The target is the DUF6957 domain-containing protein from Alteromonadales, shown here as a chain that may be only one domain of the whole.

Target sequence: MSLKTFVKNWSVVYVNDELTQLRVLWAIIEMDERNRFKSGDYVCSSRILYIEDNIARTHTGSLYVLTGLGSEYTASFEDLIQLIEGHSPSELNLELKY

The binder is an 85-residue minibinder, and every candidate descends from one starting design.

Starting design: QKEEEESLESLFSSSDEQYEKVYKMVLRRFFNKLFSELDLESLDRRKKKRPSRIFREIKEVFEKAKKEGKSLEEVKKIGEEIIDQ

In silico complex, binder last:
Amino acid sequence: MSLKTFVKNWSVVYVNDELTQLRVLWAIIEMDERNRFKSGDYVCSSRILYIEDNIARTHTGSLYVLTGLGSEYTASFEDLIQLIEGHSPSELNLELKY
Amino acid sequence: QKEEEESLESLFSSSDEQYEKVYKMVLRRFFNKLFSELDLESLDRRKKKRPSRIFREIKEVFEKAKKEGKSLEEVKKIGEEIIDQ
């Protein structure tokens, strides 16, 4: 059984920039079975490979369980750097993706 | 102004397009390094330079090197050294 990281207030952020094209997860940690993060911390994931059954698997092998409702945004490379540093999609006024 | 400096720089380096290509290559390497570590180290970020500072340093070095006519190899090496700090 693979260890999982449970997250809330999650966003899938699509980065479609000339430098890179990928999706990342930005979320608040609910509980982390791998003990990497504390509850209430933010996380910005690596590249999402796929999302299935409310689980996002990343290219580094992390499994994020997406709890509750989430949002989707588009972002630039510079926005992605800010996300990695802990600024939320709403704080950055990112554009909602439909 | 820029046009005169670009004339001189074309003798010692590739076009602005090739400088931009090397810049993007260095940024992709920075990005890949950052993402290989991201899921494990978000809590320990206070122990490392912030990614936004590293990004700004790379940008500034490339802009300066372009004005000074440094070779593409030299700018690539400097960019990679910044990433590895």

Nothing here was measured in a laboratory: the structures were computed, and each effect was called from a structure prediction model's own scoring of the interface.

In its modelled pose, the starting design lays its second helix along the target. Near one end, binder K24 forms a salt bridge with target E18, and binder L27 packs against target L19. Farther along, binder F31 and F35 press into a greasy patch that includes target L22 and L80, while binder L34 rests on target I84. In the loop that follows, binder D39 hydrogen-bonds to a polar cluster on the target: T58, T60, S62 and Y64. The fourth helix adds binder P51 and S52 at target E85, and binder F55 against target F77, E78 and I81. Each candidate below changes the best design so far, and its mutations are kept only if the prediction improves.

## Candidate 1: F31M + D39Q

With the starting design as the baseline, F31M + D39Q was predicted to keep affinity for the target about level, so neither mutation was carried forward. F31, on helix 2, had packed on target T20, L22, F77 and L80; M31 kept only T20 and F77. In the loop, D39 had used its side chain to hydrogen-bond with T58, T60, S62 and Y64. Q39 lost those bonds, packing on T60 and keeping its backbone bond to R36. Elsewhere, binder R50 gained a salt bridge with target E85, which may have offset part of the loss.

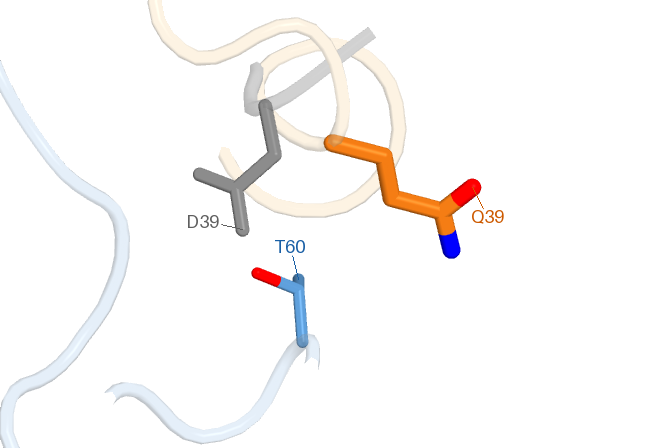
The D39Q mutation beside target residue T60, with the old side chain in gray, the new one in orange and the target's residue in blue. The close-ups each come from a single predicted structure, whose polar contacts are dashed; some don't hold up in repeat predictions, and the text doesn't count them.

## Candidate 2: F35L

Carrying F35L, the binder was predicted to form a stronger interaction with the target than the best design so far, and L35 was carried forward. F35 sits on helix 2 and had packed on target L22, V24, S46, L80 and I84. The smaller L35 made only light contact with L22 and S46. Nearby, binder D39 began packing on S46 but lost its hydrogen bond to S62. The contacts shrank overall, so they don't explain the gain. What the result does suggest is that a large aromatic ring isn't needed here.

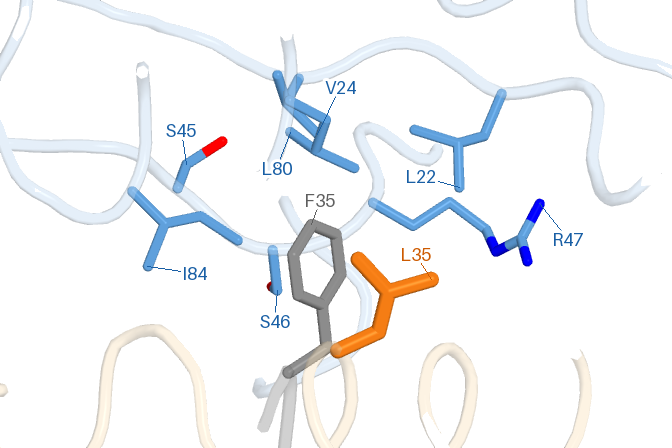
The F35L mutation among target residues L22, V24, S45, S46, R47, L80 and I84.

## Candidate 3: F55S

The next candidate tested F55S, and it was predicted to bind more weakly than the best design so far, so F55 stayed. This residue is on helix 4, where its ring had packed on target F77, E78 and I81. S55 kept only a slight touch on I81. Binder R45 gained a hydrogen bond to the backbone of target R36, but that evidently didn't make up the difference. The likely reason is size and polarity: serine is too small and too polar to replace a greasy ring beside F77 and I81.

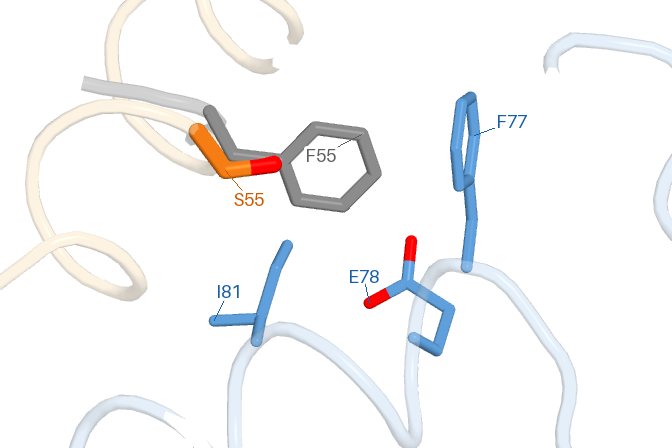
The F55S mutation beside target residues F77, E78 and I81.

## Candidate 4: S36N + L40I

Under S36N + L40I, the interface with the target was predicted to become stronger, and both mutations were carried forward. S36, near the end of helix 2, had only grazed target T60; N36 hydrogen-bonded to target H59. L40, in the loop, had no steady contact with the target, and I40 just grazed R36. Asparagine's larger polar side chain probably helped it make the new bond. Since the two mutations came together, though, the gain can't be assigned to either one.

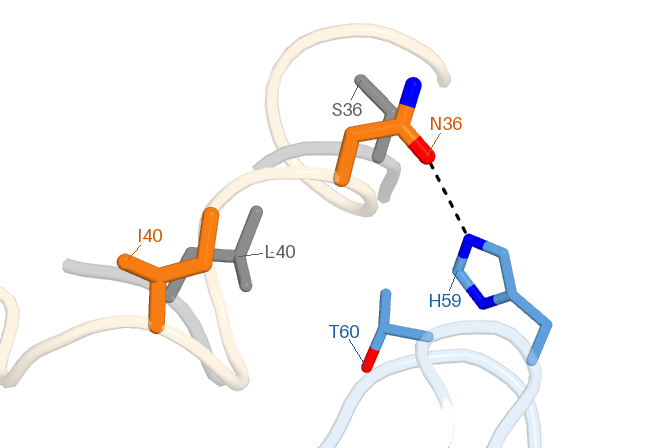
The S36N and L40I mutations, with target residues H59 and T60.

## Candidate 5: E9G + D39E + E41S

With the best design so far as the baseline, E9G + D39E + E41S was predicted to raise affinity for the target, and all three mutations were carried forward. D39 had been hydrogen-bonding to S46, T58, T60 and Y64. E39 kept all four, regained S62, packed on S45, S46 and Y64, and paired its backbone with that of target C44. S41 lightly touched target R36 and F37, where E41 had no steady contact. Position 9, on helix 1, touched nothing before or after.

There were costs too: L35 stopped packing on L22, and N36 lost its bond to H59. Glutamate keeps aspartate's negative charge on a longer side chain, which plausibly suits this hydroxyl-rich pocket, but no candidate tested D39E alone.

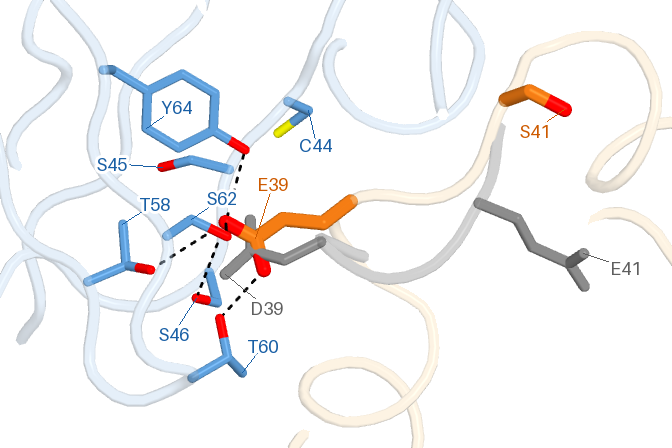
The D39E and E41S mutations, with target residues C44, S45, S46, T58, T60, S62 and Y64.

## Candidate 6: K59Q

Carrying K59Q, the binder was predicted to form an interaction that about matched that of the best design so far, and K59 was retained. This helix 4 residue had no steady contact with the target, and Q59 merely brushed E78. Binder R28 lost its hydrogen bond to the backbone of target L19. Removing the lysine's positive charge probably mattered little because that charge wasn't engaged with the target.

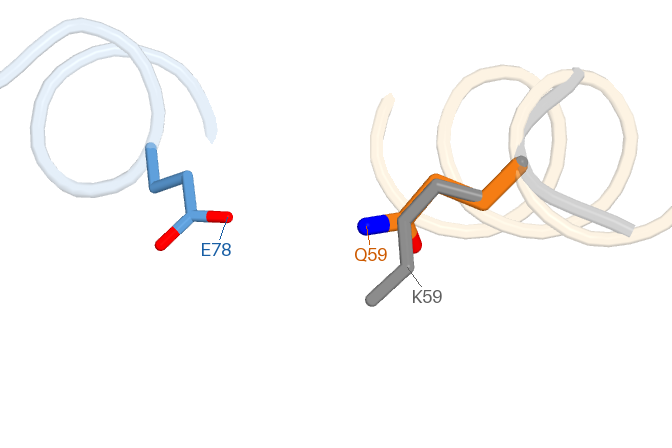
The K59Q mutation near target residue E78.

## Candidate 7: E37S + K48R

Next came E37S + K48R, a candidate predicted to bind far more weakly than the best design so far; neither mutation was kept. E37, at the end of helix 2, and K48, in a loop, had no steady contact with the target, and their replacements had none either. Around them the changes were mixed. Binder L35 packed on L22 again and E39 formed a salt bridge with target R36, while R45 stopped packing on I84. These contacts don't account for so large a predicted drop, and the pair alone can't show which mutation caused it.

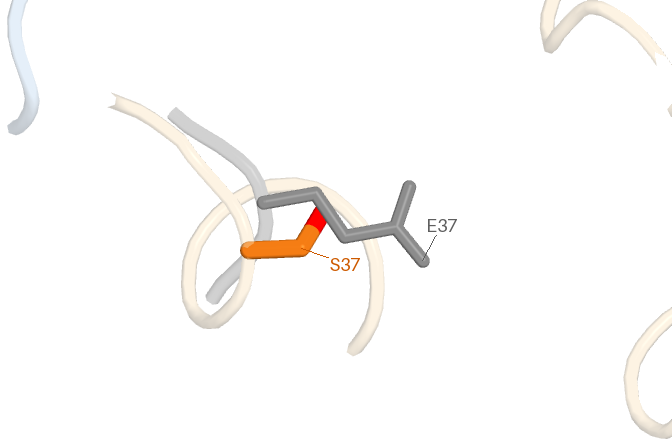
The E37S mutation, with no target residue close enough to be drawn.

## Candidate 8: K48R

Under K48R alone, the interface with the target was predicted to become far weaker, so K48 stayed. Lysine and arginine are both positively charged, neither touched the target, and no other contact changed. The contacts therefore offer no explanation. The result is still useful: this mutation is enough by itself for a large predicted loss, which leaves the effect of E37S in the previous candidate unknown.

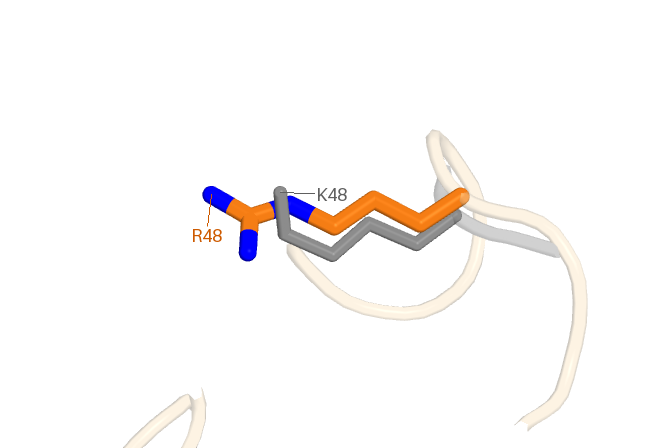
The K48R mutation, with no target residue close enough to be drawn.

## Candidate 9: F31L + L35F + F55G

With the best design so far as the baseline, F31L + L35F + F55G was predicted to lower affinity for the target greatly, and none of the three was kept. Before the change, F31 packed on T20, L22, F77 and L80, F55 packed on F77, E78 and I81, and L35 lightly touched L22 and R47. Afterwards the model could not place these residues reliably, so their new contacts can't be read. Two aromatic side chains facing greasy target residues were lost at once, which probably contributed, but the shares of the three mutations can't be separated.

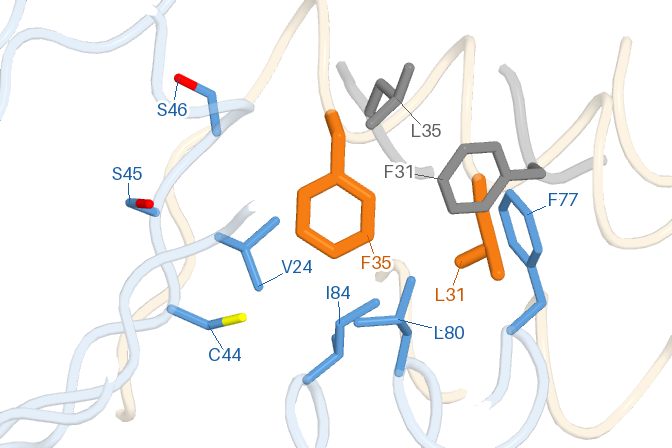
The F31L and L35F mutations, with target residues V24, C44, S45, S46, F77, L80 and I84.

## Candidate 10: S52I

Carrying S52I, the binder was predicted to form a weaker interaction than that of the best design so far, and S52 was retained. At the start of helix 4, S52 had bonded to target E85 through both its backbone and its side chain. I52 only packed against E85. The whole pose also shifted: binder L27 moved from L19 to F77, F31 added I81, N32 bonded to R47, and K24 and R28 lost their contacts with L19. Isoleucine's side chain can't hydrogen-bond, so it was probably a poor partner for a charged glutamate.

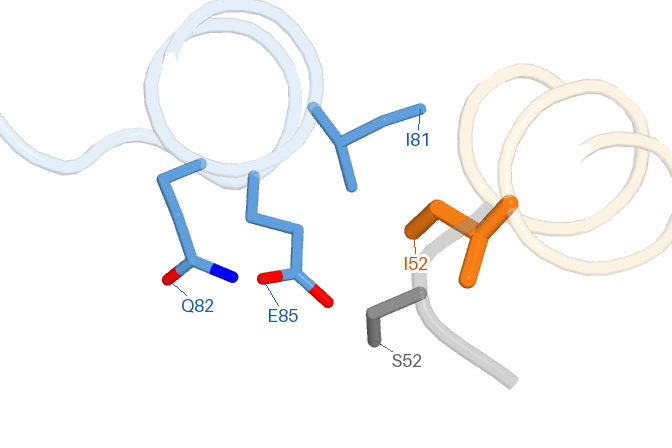
The S52I mutation beside target residues I81, Q82 and E85.

## Candidate 11: L27A + F30D + E39R

The candidate with L27A + F30D + E39R was predicted to bind far more weakly than the best design so far, and all three mutations were dropped. L27 had packed on target L19, F30 on target F77, and E39 had held the cluster of S46, T58, T60, S62 and Y64. No trustworthy placement emerged for the new residues. The set trimmed one greasy contact, put a charge in place of another and reversed the charge at position 39. Any of these could plausibly hurt, but their effects can't be told apart.

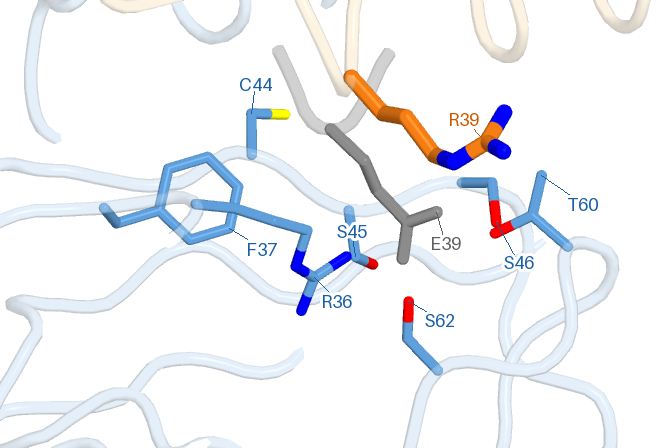
The E39R mutation, with target residues R36, F37, C44, S45, S46, T60 and S62.

## Candidate 12: S10E + K48R + R56N

Under S10E + K48R + R56N, the interface with the target was predicted to become far weaker, so the best design so far was unchanged. None of the three positions, on helix 1, in the loop and on helix 4, had steady contact with the target before or after. The nearby loop did rearrange: I40 paired its backbone with C44 and packed on I84, and S41 packed on F37, while L38 let go of S45, S46 and I84. K48R had already shown a large predicted loss alone, so the effects of S10E and R56N remain unresolved.

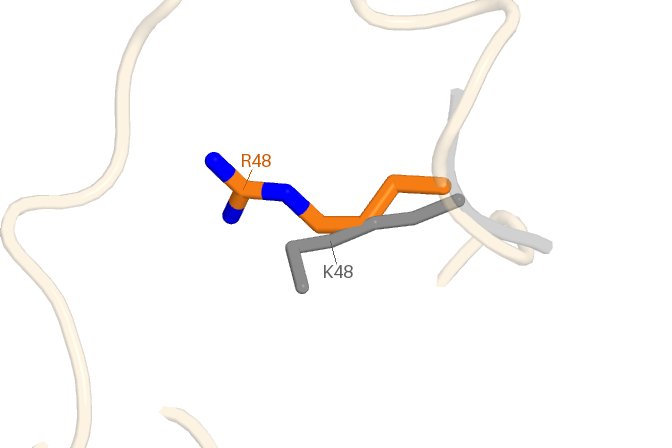
The K48R mutation in this combination, with no target residue close enough to be drawn.

## Candidate 13: S42G + S71P

With the best design so far as the baseline, S42G + S71P was predicted to lower affinity for the target by a large margin, and neither was carried forward. S42, on helix 3, had lightly touched target D41 and Y42; G42 touched only Y42. S71 lies in a loop away from the target, and P71 made no contact either. Losing one light touch hardly explains such a drop, and the pair doesn't show which mutation mattered.

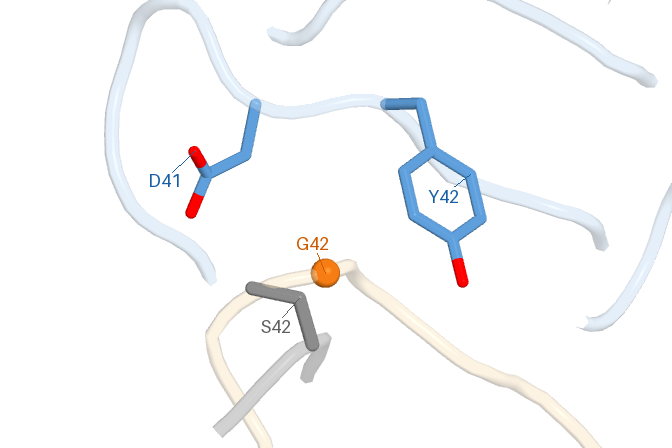
The S42G mutation beside target residues D41 and Y42.

## Candidate 14: K24L + F31M + L35I

Carrying K24L + F31M + L35I, the binder was predicted to form a far weaker interaction than that of the best design so far, and it was set aside. K24 had packed on E18 and L19 and formed a salt bridge with E18; L24 only grazed L19. M31 again kept T20 and F77 but lost L22 and L80. I35 did pack on L22, and binder R28 lost its bond to the backbone of L19. Leucine has no charge to pair with E18, a likely part of the loss, though the three mutations weren't separated.

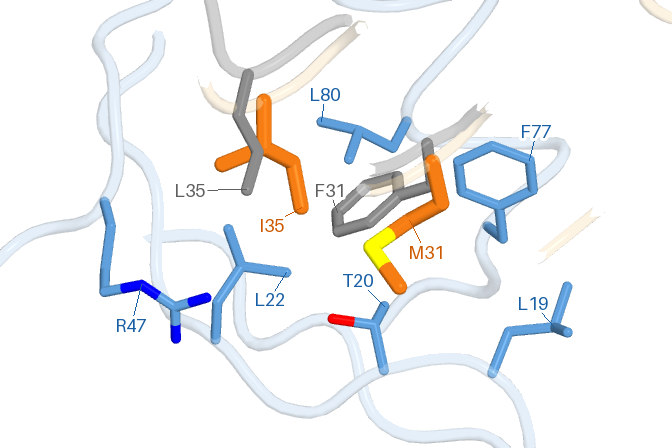
The F31M and L35I mutations, with target residues L19, T20, L22, R47, F77 and L80.

## Candidate 15: S42G + K48R

This candidate combined S42G + K48R and was predicted to bind far more weakly than the best design so far, so both original residues stayed. G42 lost the light touches that S42 had made on D41 and Y42, and position 48 remained clear of the target. K48R alone had already been predicted to cost a great deal, so this result adds little about S42G.

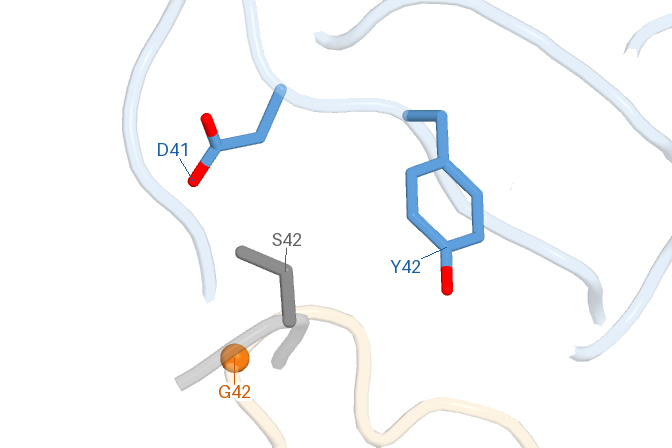
The S42G mutation in this combination, beside target residues D41 and Y42.

## Candidate 16: K2N

Under K2N, the interface with the target was predicted to become neither clearly stronger nor clearly weaker, and K2 was kept. This residue is near the start of helix 1 and touched nothing on the target in either form. Its positive charge was probably too far from the interface to matter much.

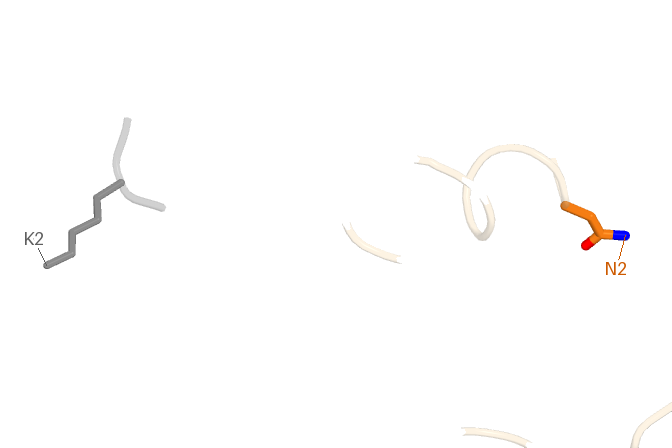
The K2N mutation, with no target residue close enough to be drawn.

## Candidate 17: D44P + P51A + A65G

With the best design so far as the baseline, D44P + P51A + A65G was predicted to lower affinity for the target greatly, and none was carried forward. P51 had packed on target E85, but the smaller A51 only brushed I81. Positions 44 and 65 had no steady contact before or after. The pose shifted as well: K24 lost its salt bridge with E18 and its packing there and on L19, while L27 packed on F77, F31 on I81, and K48 bonded to Y42. Losing the K24 salt bridge may have contributed, but the cause can't be pinned to one mutation.

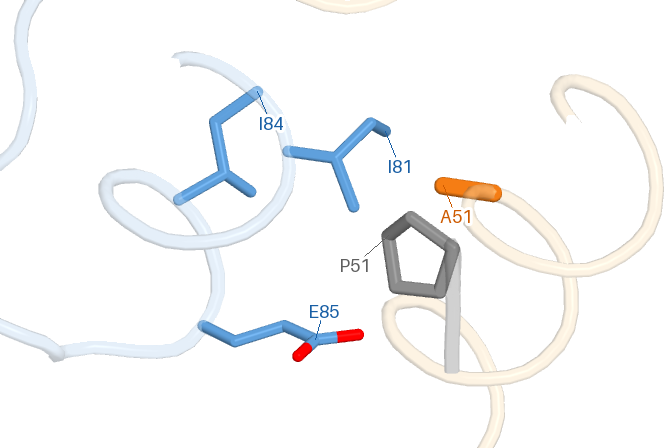
The P51A mutation beside target residues I81, I84 and E85.

## The final design

The best design overall was the one reached with Candidate 5. It carries E9G, F35L, S36N, D39E, L40I and E41S, and its predicted interface is far stronger than that of the starting design.

Final design: QKEEEESLGSLFSSSDEQYEKVYKMVLRRFFNKLLNELEISSLDRRKKKRPSRIFREIKEVFEKAKKEGKSLEEVKKIGEEIIDQ

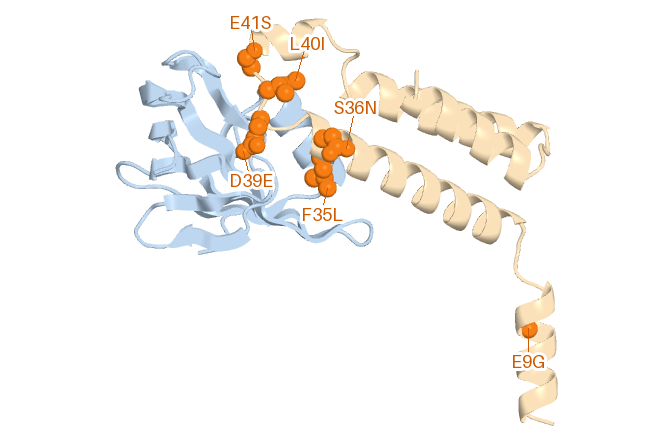
The whole final complex, with the target in pale blue, the binder in pale orange and the side chains that differ from the start as orange spheres.

## What this target wants from a binder

The predictions favor a greasy helix face with charged and polar contacts around it. Position 55 has the clearest case for an aromatic side chain: serine alone was predicted to weaken binding, and glycine appeared in a failed combination. Phenylalanine also looks sensible at 31, though less certainly, since methionine held level in one pair and appeared in a much weaker trio. At 35, leucine was favored over phenylalanine.

The target's polar cluster of S46, T58, T60, S62 and Y64 appears to suit an acid at position 39. Glutamate arrived in an improved group and arginine in a failed one, so this remains an inference. Lysine at 24 suits target E18, and serine at 52 suits target E85, where isoleucine alone was predicted to be worse.

Positions that never touch the target still deserve care. K48R was predicted to be highly damaging by itself and was present in three other poor candidates, for reasons the contacts don't reveal. By contrast, K2N and K59Q made little predicted difference. The predictions advise against shrinking F55, removing the hydrogen-bonding side chain at 52 or changing K48 to arginine. They also urge caution about giving up the charge at 24 or the acid at 39.